# Designing a minibinder for a PilZ domain protein

The surface this binder covers is the exposed edge of a β-sheet, together with a nearby arginine-rich stretch, on a bacterial PilZ domain-containing protein. The 71-residue minibinder lays its first strand along that edge and brings its helices alongside. All structures and outcomes here are computed predictions, untested by experiment.

Target sequence: MTREIVEKRRFPRHKVYTSGQLEMFDGSFPVSVEELSIEGLKIRSSGSVAPETHVAIRISVGRDIVFHGQVVWVMNMLTGEEHMYQMGLQIDAILDRGKEIIDIAEREILIQDLVVIIKRV

Starting binder: PTYYEFSFGDDVYLALEVDDEGPDLDVDVYMSDDGDEYRPITHDELREFLEEYGDDLPDEMYDLLLRYLEQ

Predicted complex (target, then binder):
Amino acid sequence: MTREIVEKRRFPRHKVYTSGQLEMFDGSFPVSVEELSIEGLKIRSSGSVAPETHVAIRISVGRDIVFHGQVVWVMNMLTGEEHMYQMGLQIDAILDRGKEIIDIAEREILIQDLVVIIKRV
Amino acid sequence: PTYYEFSFGDDVYLALEVDDEGPDLDVDVYMSDDGDEYRPITHDELREFLEEYGDDLPDEMYDLLLRYLEQ
């Protein structure tokens, strides 16, 4: 049996609810970060970005953490005439106060620290 | 009913129609390759979709799609 028969998620997803900023070269807009892990983010916003676009998500809760990633999916939820978007991102890079964190174990510690900080407020 | 439309790029689209006004939660699932013309997804197609995209989906949507497969 091969590894692809087992669950593909290798890292826990933490349900958080914190403000963030989606940043592109030509603009930015606010988002709510609803889930985070070392491999992915889920965000909610009144704005959206097309799948396959590369973006940065900035979270500033006592320290500046930036996630570089690619939008994997966009969900448009319609109830009545209101639009609300959720987006799933696959993470390419994580910067902690401007320094890229490459090591998987260090990323895991960073994510756990960030979750603790978010949940205290 | 609540309508959800997912776009994954590369002309992959999935739509869910969720009706929770009845006695049971009722979910219908559709697919499209152009974002305009949708058709009901087959169970085999949805299984292939979940193998590729399931880990990326919100947990609540993943659970709804699994419930659909039990029908």

Each variant is made from, and compared with, the best design so far, called the working design. Residues belong to the binder unless marked as the target's.

## Variant 1

Q: Ser7, in the first strand, shares a backbone hydrogen bond with target Val74. Does alanine in place of Ser7 improve or worsen predicted binding?

A: Neither; it looks neutral, and serine stays. Alanine keeps the bond, which needs no side-chain hydroxyl.

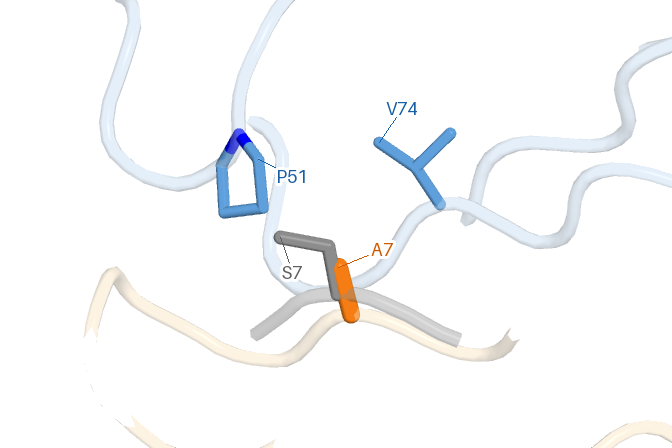
Alanine in place of Ser7 near target Pro51 and Val74, with the old side chain gray, the new one orange and target residues blue. The close-ups each come from a single predicted structure, whose polar contacts are dashed; only those that persist from model to model count as bonds in the text.

## Variant 2

Q: Met61, in the second helix, rests against target Met75. Does lysine in place of Met61 tend to improve or spoil modelled binding?

A: It seems to do neither, so methionine remains. Lysine only grazes target Met75, suggesting that this contact contributes little.

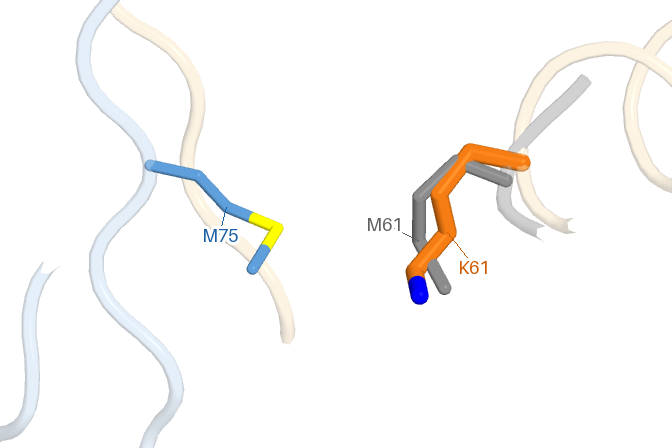
Lysine in place of Met61, beside target Met75.

## Variant 3

Q: Tyr3 pairs its backbone with target Leu78, while Glu52, in the first helix, has no lasting target contact. Would one anticipate weaker predicted binding with valine in place of Tyr3 and threonine in place of Glu52?

A: No, better binding is predicted, and both mutations enter the working design. Valine keeps the backbone bond and adds side-chain contact with target Leu78; threonine makes no steady contact. A strand-favoring hydrophobic residue beside leucine is a plausible explanation, though neither mutation is tried alone.

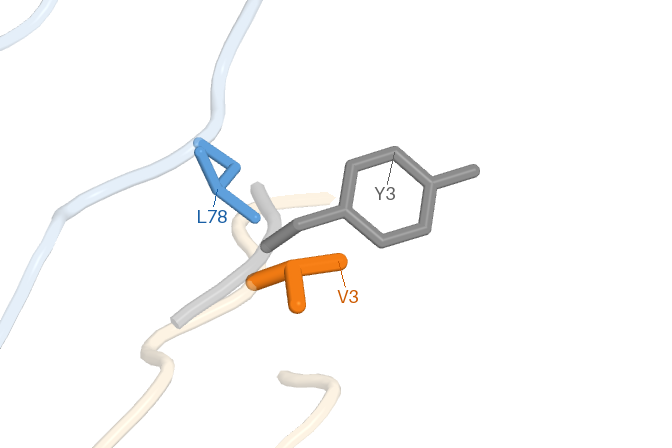
Valine in place of Tyr3, beside target Leu78.

## Variant 4

Q: Val3 lies against target Leu78, and the loop residue Leu57 makes backbone hydrogen bonds to target Arg9 and Arg13. Do asparagine in place of Val3 and glutamine in place of Leu57 help or hurt in the model?

A: They hurt, and are dropped. Asparagine keeps its backbone bond but loses the side-chain contact, and glutamine loses the bond to target Arg13. Thr2 also leaves target Met77. Either polar replacement could be responsible.

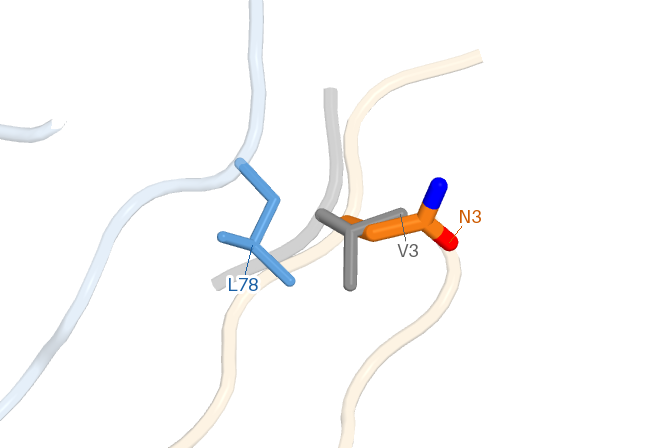
Asparagine in place of Val3, beside target Leu78.

## Variant 5

Q: Phe6, midway along the first strand, sits on target Trp73 and Met75. Claim: methionine in place of Phe6 gives a better predicted binder. Agree or disagree?

A: Agree, it is predicted to bind better and is carried forward. Methionine touches the same two residues, while Val3 gains contact with target Thr79 and Met61 with target Met75. A flexible hydrophobic chain may let the surfaces settle together more easily than a rigid ring does.

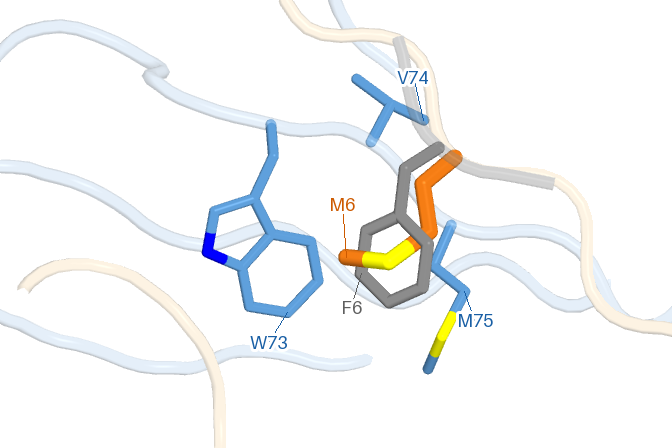
Methionine in place of Phe6, with target Trp73, Val74 and Met75.

## Variant 6

Q: Gly9 ends the first strand, brushing target Pro51 and Glu52; the binder's Glu51 has no stable contact. Do alanine in place of Gly9 and glutamine in place of Glu51 improve or worsen predicted binding?

A: Neither, and they are not kept. Alanine's methyl group meets target Glu52, apparently to little effect, and glutamine finds no steady partner.

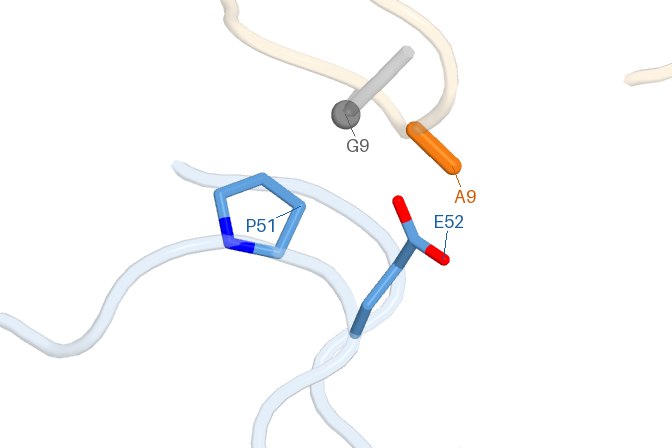
Alanine in place of Gly9, near target Pro51 and Glu52.

## Variant 7

Q: In the first strand, Thr2 contacts target Met77 and Phe8 contacts target Trp73. Do phenylalanine in place of Thr2 and tyrosine in place of Phe8 tend to improve or spoil modelled binding?

A: They spoil it badly in the model and are discarded. No reliable bound arrangement emerges, so the new contacts are unknown. The added ring or the added hydroxyl might disrupt the strand's fit.

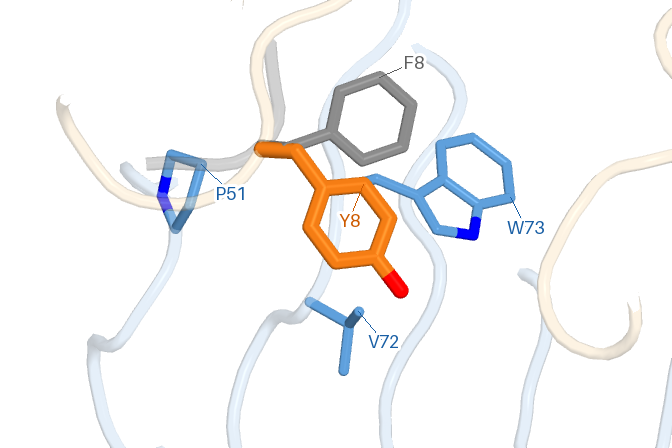
Tyrosine in place of Phe8, with target Pro51, Val72 and Trp73.

## Variant 8

Q: Asp55, in the first helix, touches target Lys8 and makes backbone bonds to target Arg9 and Arg13; Met61 meets target Met75. Would one anticipate weaker computed binding with serine in place of Asp55 and phenylalanine in place of Met61?

A: No, comparable binding is expected, and the working design stands. Serine loses target Lys8 but keeps both bonds, and phenylalanine still reaches target Met75. The backbone at position 55 probably matters more than the charge.

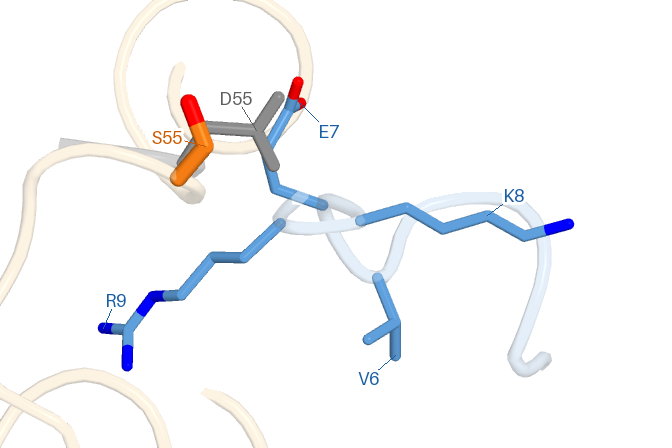
Serine in place of Asp55, with target Val6, Glu7, Lys8 and Arg9.

## Variant 9

Q: Ser7 bonds to target Val74, and Leu57 to target Arg9 and Arg13, all through the backbone. Do methionine in place of Ser7 and tryptophan in place of Leu57 help or hurt predicted binding?

A: They hurt, so neither is retained. Methionine adds contact with target Pro51 and Val74, but tryptophan loses the bond to target Arg13, as glutamine did. The bulky ring may displace the loop, although methionine cannot be cleared of blame.

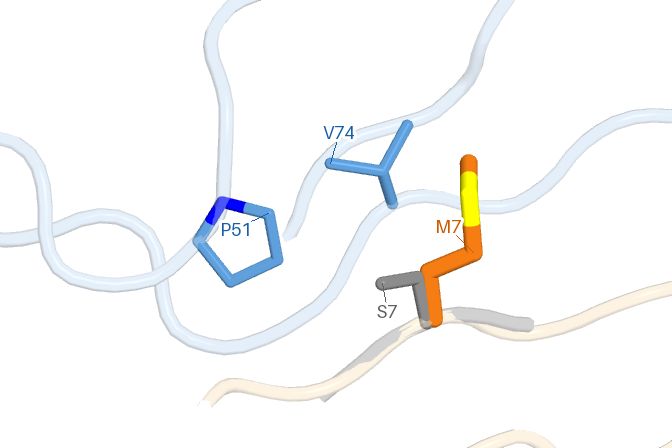
Methionine in place of Ser7, near target Pro51 and Val74.

## Variant 10

Q: Glu5 pairs with the backbone of target Asn76 and leans on target Leu78; Gly54, in the first helix, skims target Val6 and Arg9. Claim: aspartate in place of Glu5 with alanine in place of Gly54 gives a better predicted binder. Agree or disagree?

A: Disagree; predicted binding is worse, and both are dropped. Aspartate keeps the same contacts, alanine only brushes target Arg9, and Val3 loses its packing against target Thr79. Aspartate's poor fit to strands, or the loss of glycine's flexibility, could account for this.

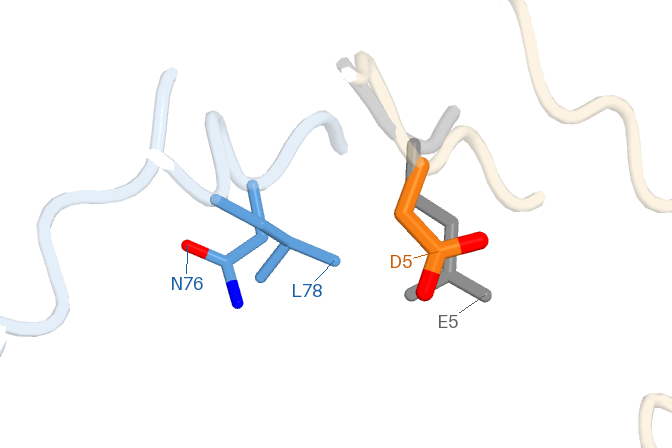
Aspartate in place of Glu5, with target Asn76 and Leu78.

## Variant 11

Q: Arg47, in the first helix, has no persistent target contact. Does lysine in place of Arg47 improve or worsen computed binding?

A: Neither; arginine stays. Lysine preserves the charge and likewise finds no partner. Asp55 loses contact with target Lys8 at no evident cost.

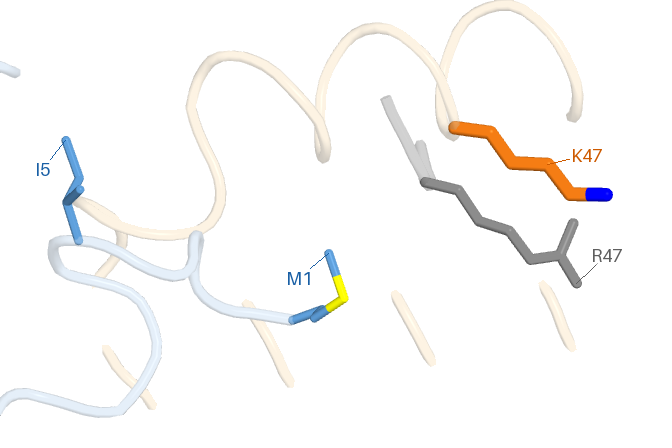
Lysine in place of Arg47, with target Met1 and Ile5.

## Variant 12

Q: Asp56 ends the first helix, touching target Val72 and making a backbone bond to target Trp73. Does lysine in place of Asp56 tend to improve or spoil modelled binding?

A: It tends to improve it, and lysine joins the working design. Both contacts persist, and Tyr53 now reaches target Val72 too. Lysine's long chain may suit valine better, or its charge may ease repulsion within this acidic binder; the contacts do not settle which.

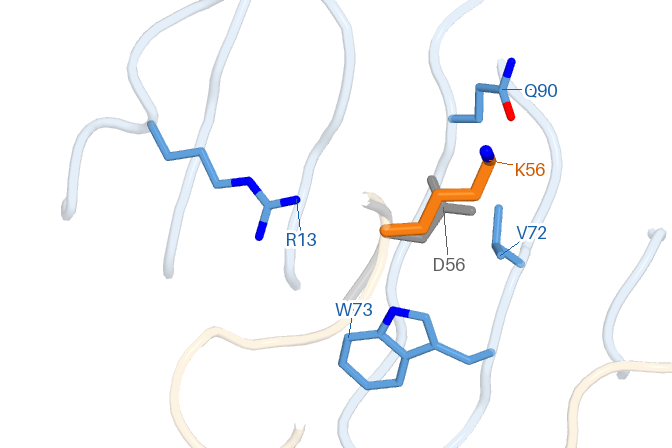
Lysine in place of Asp56, with target Arg13, Val72, Trp73 and Gln90.

## Variant 13

Q: Lys56 contacts target Val72 and Trp73, and Leu57 bonds to target Arg9 and Arg13. Would one anticipate weaker modelled binding with phenylalanine in place of both Lys56 and Leu57?

A: Yes, predicted binding is much weaker, and the pair is rejected. Phe56 adds target Gln90, and Glu60 gains a salt bridge to target Lys42. However, Phe57 loses target Arg13 and Tyr53 leaves target Val72. Two adjacent rings may distort this turn.

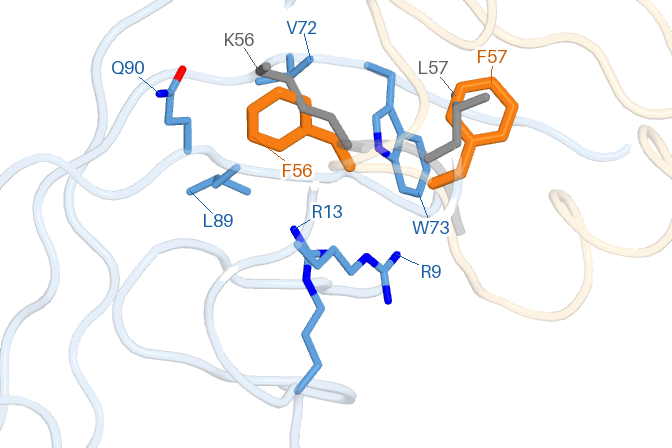
Phenylalanine in place of Lys56 and Leu57, with target Arg9, Arg13, Val72, Trp73, Leu89 and Gln90.

## Variant 14

Q: Tyr53, in the first helix, lies against target Val72. Does phenylalanine in place of Tyr53 help or hurt in the model?

A: Neither, so tyrosine remains. The ring still meets target Val72, which suggests the hydroxyl is dispensable.

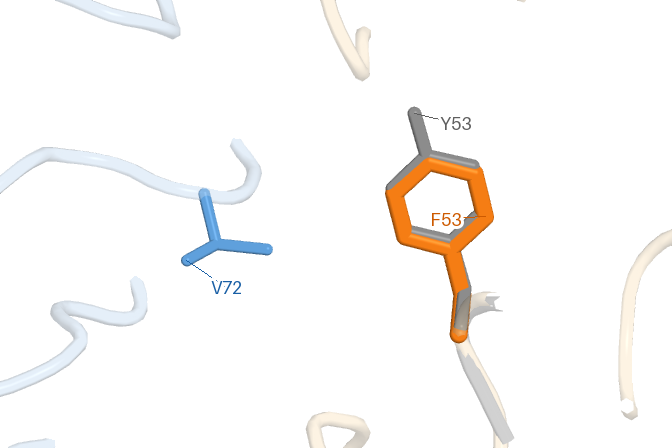
Phenylalanine in place of Tyr53, beside target Val72.

## Variant 15

Q: Tyr4 covers target Met75 and Met77, and Asp59, in the second helix, forms a salt bridge with target Arg9. Claim: leucine in place of Tyr4 with methionine in place of Asp59 gives a better predicted binder. Agree or disagree?

A: Disagree; predicted binding is far worse, and neither is kept. Leucine still touches both methionines, but the salt bridge disappears, Val3 loses target Thr79 and Met61 loses target Met75. The missing charge is a likely cause, though the smaller side chain at position 4 may contribute.

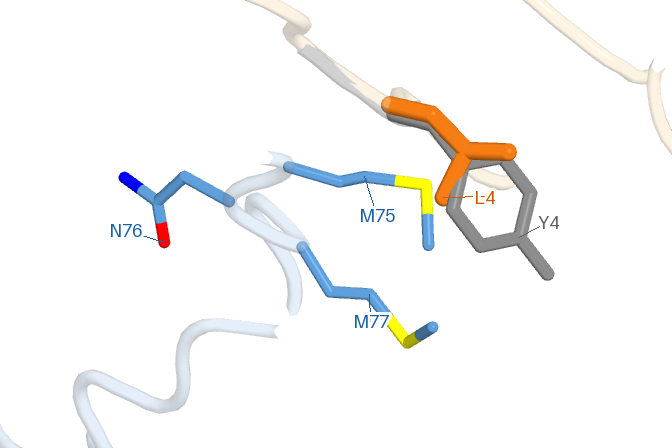
Leucine in place of Tyr4, with target Met75, Asn76 and Met77.

## Variant 16

Q: Phe8 rests on target Trp73, and Tyr53 on target Val72. Do serine in place of Phe8 and phenylalanine in place of Tyr53 improve or worsen predicted binding?

A: They worsen it greatly and are discarded. Serine only grazes target Pro51, Val72 and Trp73, and Phe53 scarcely reaches target Val72. Since Phe53 alone is neutral, the likely cause is the loss of Phe8's ring against the tryptophan.

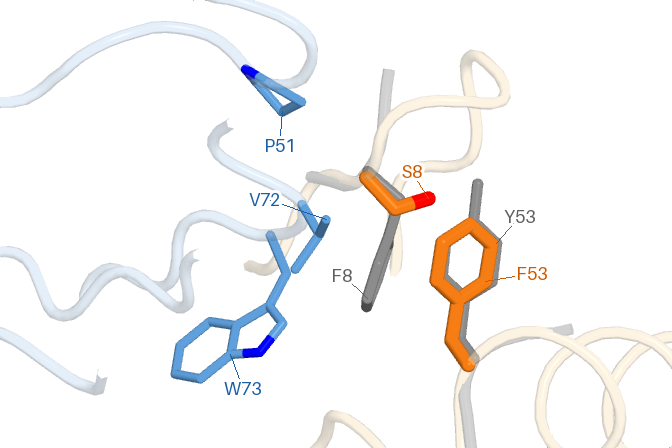
Serine in place of Phe8 and phenylalanine in place of Tyr53, with target Pro51, Val72 and Trp73.

## Variant 17

Q: Pro1, at the binder's tip, lightly touches target Thr79. Does tyrosine in place of Pro1 tend to improve or spoil modelled binding?

A: It tends to spoil it, so proline stays. Tyrosine finds no steady contact, and Thr2 touches target Thr79 while Val3 loses both its packing and its hydrogen bond there. The strand's tip appears to shift unfavorably.

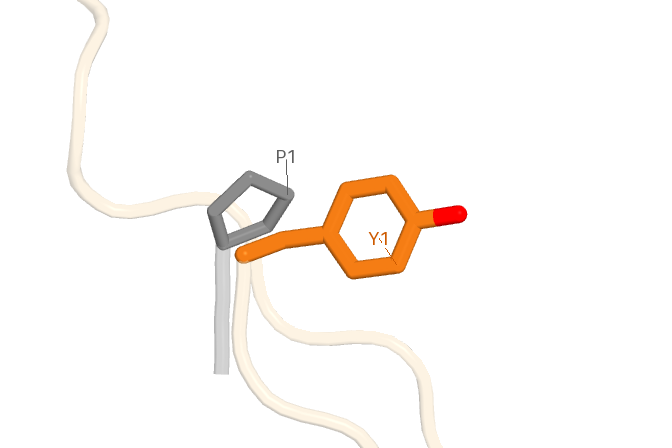
Tyrosine in place of Pro1, with no target residue close enough to be drawn.

## Variant 18

Q: Gly9 skims target Pro51 and Glu52, while Tyr62, in the second helix, contacts target Ile5. Would one anticipate weaker predicted binding with proline in place of Gly9 and valine in place of Tyr62?

A: No, better binding is predicted, and both are adopted. Proline nestles against target Pro51 and Glu52, while valine just brushes target Val6. Ser7 gains target Pro51, Arg47 gains target Met1 and Leu50 gains target Val6, although Val3 loses target Thr79. Proline may steady the strand's end, or the smaller valine may let the target's N-terminal helix approach.

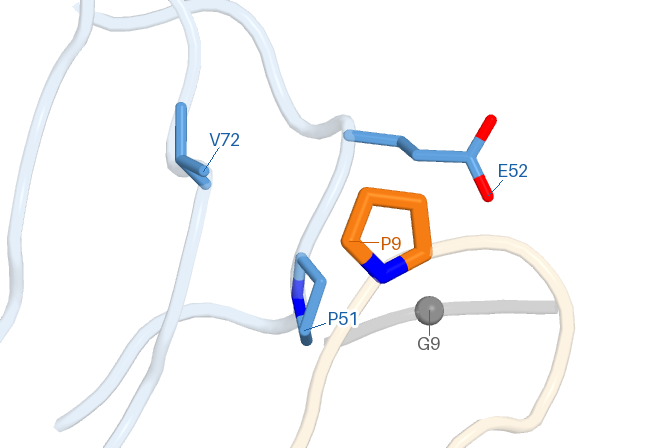
Proline in place of Gly9, with target Pro51, Glu52 and Val72.

## Variant 19

Q: Pro9 meets target Pro51 and Glu52, and Arg47 touches target Met1. Do alanine in place of Pro9 and tyrosine in place of Arg47 help or hurt predicted binding?

A: Neither, and the working design is unchanged. Alanine keeps only target Glu52, tyrosine keeps target Met1, and Leu50 loses target Val6. Proline therefore seems inessential, unless tyrosine compensates for its loss.

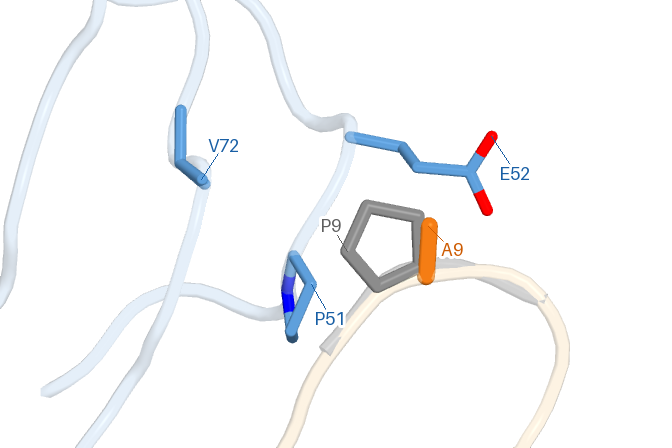
Alanine in place of Pro9, with target Pro51, Glu52 and Val72.

## The final design

The best design overall is variant 18, carrying Val3, Met6, Pro9, Thr52, Lys56 and Val62. It is predicted to bind far better than the starting binder, with a confidently modelled interface.

Final binder: PTVYEMSFPDDVYLALEVDDEGPDLDVDVYMSDDGDEYRPITHDELREFLETYGDKLPDEMVDLLLRYLEQ

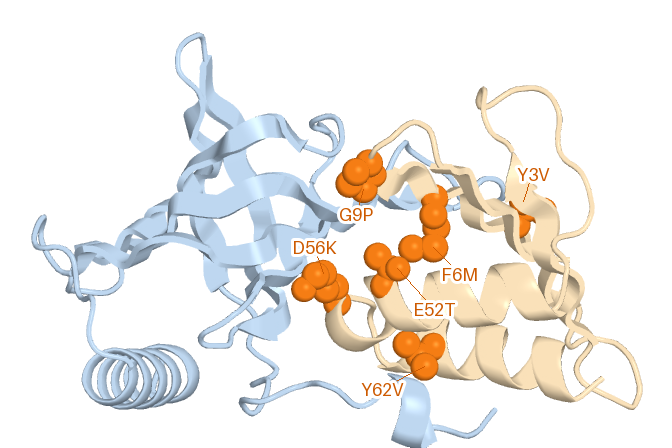
The final complex, with the target pale blue, the binder pale orange and side chains that differ from the start as orange spheres.

## What this target wants

The predictions favor a strand whose positions 3, 5 and 7 pair with the backbone of target Leu78, Asn76 and Val74. Its side chains supply a hydrophobic cover: valine at 3 against target Leu78, tyrosine at 4 over target Met75 and Met77, methionine at 6 over target Trp73 and Met75, and phenylalanine at 8 on target Trp73.

Beside the strand, they favor an aromatic ring at 53 and lysine at 56 against target Val72, leucine at 57 with its backbone bonded to target Arg9 and Arg13, and aspartate at 59 facing target Arg9. Positions 47, 55 and 61 appear tolerant.

The predictions argue against tyrosine at 1, replacing Phe8 or Leu57, and removing the charge at 59, although all but the first rest on paired mutations. Extra bulk and extra contacts seem to offer little when they disturb the backbone hydrogen bonds.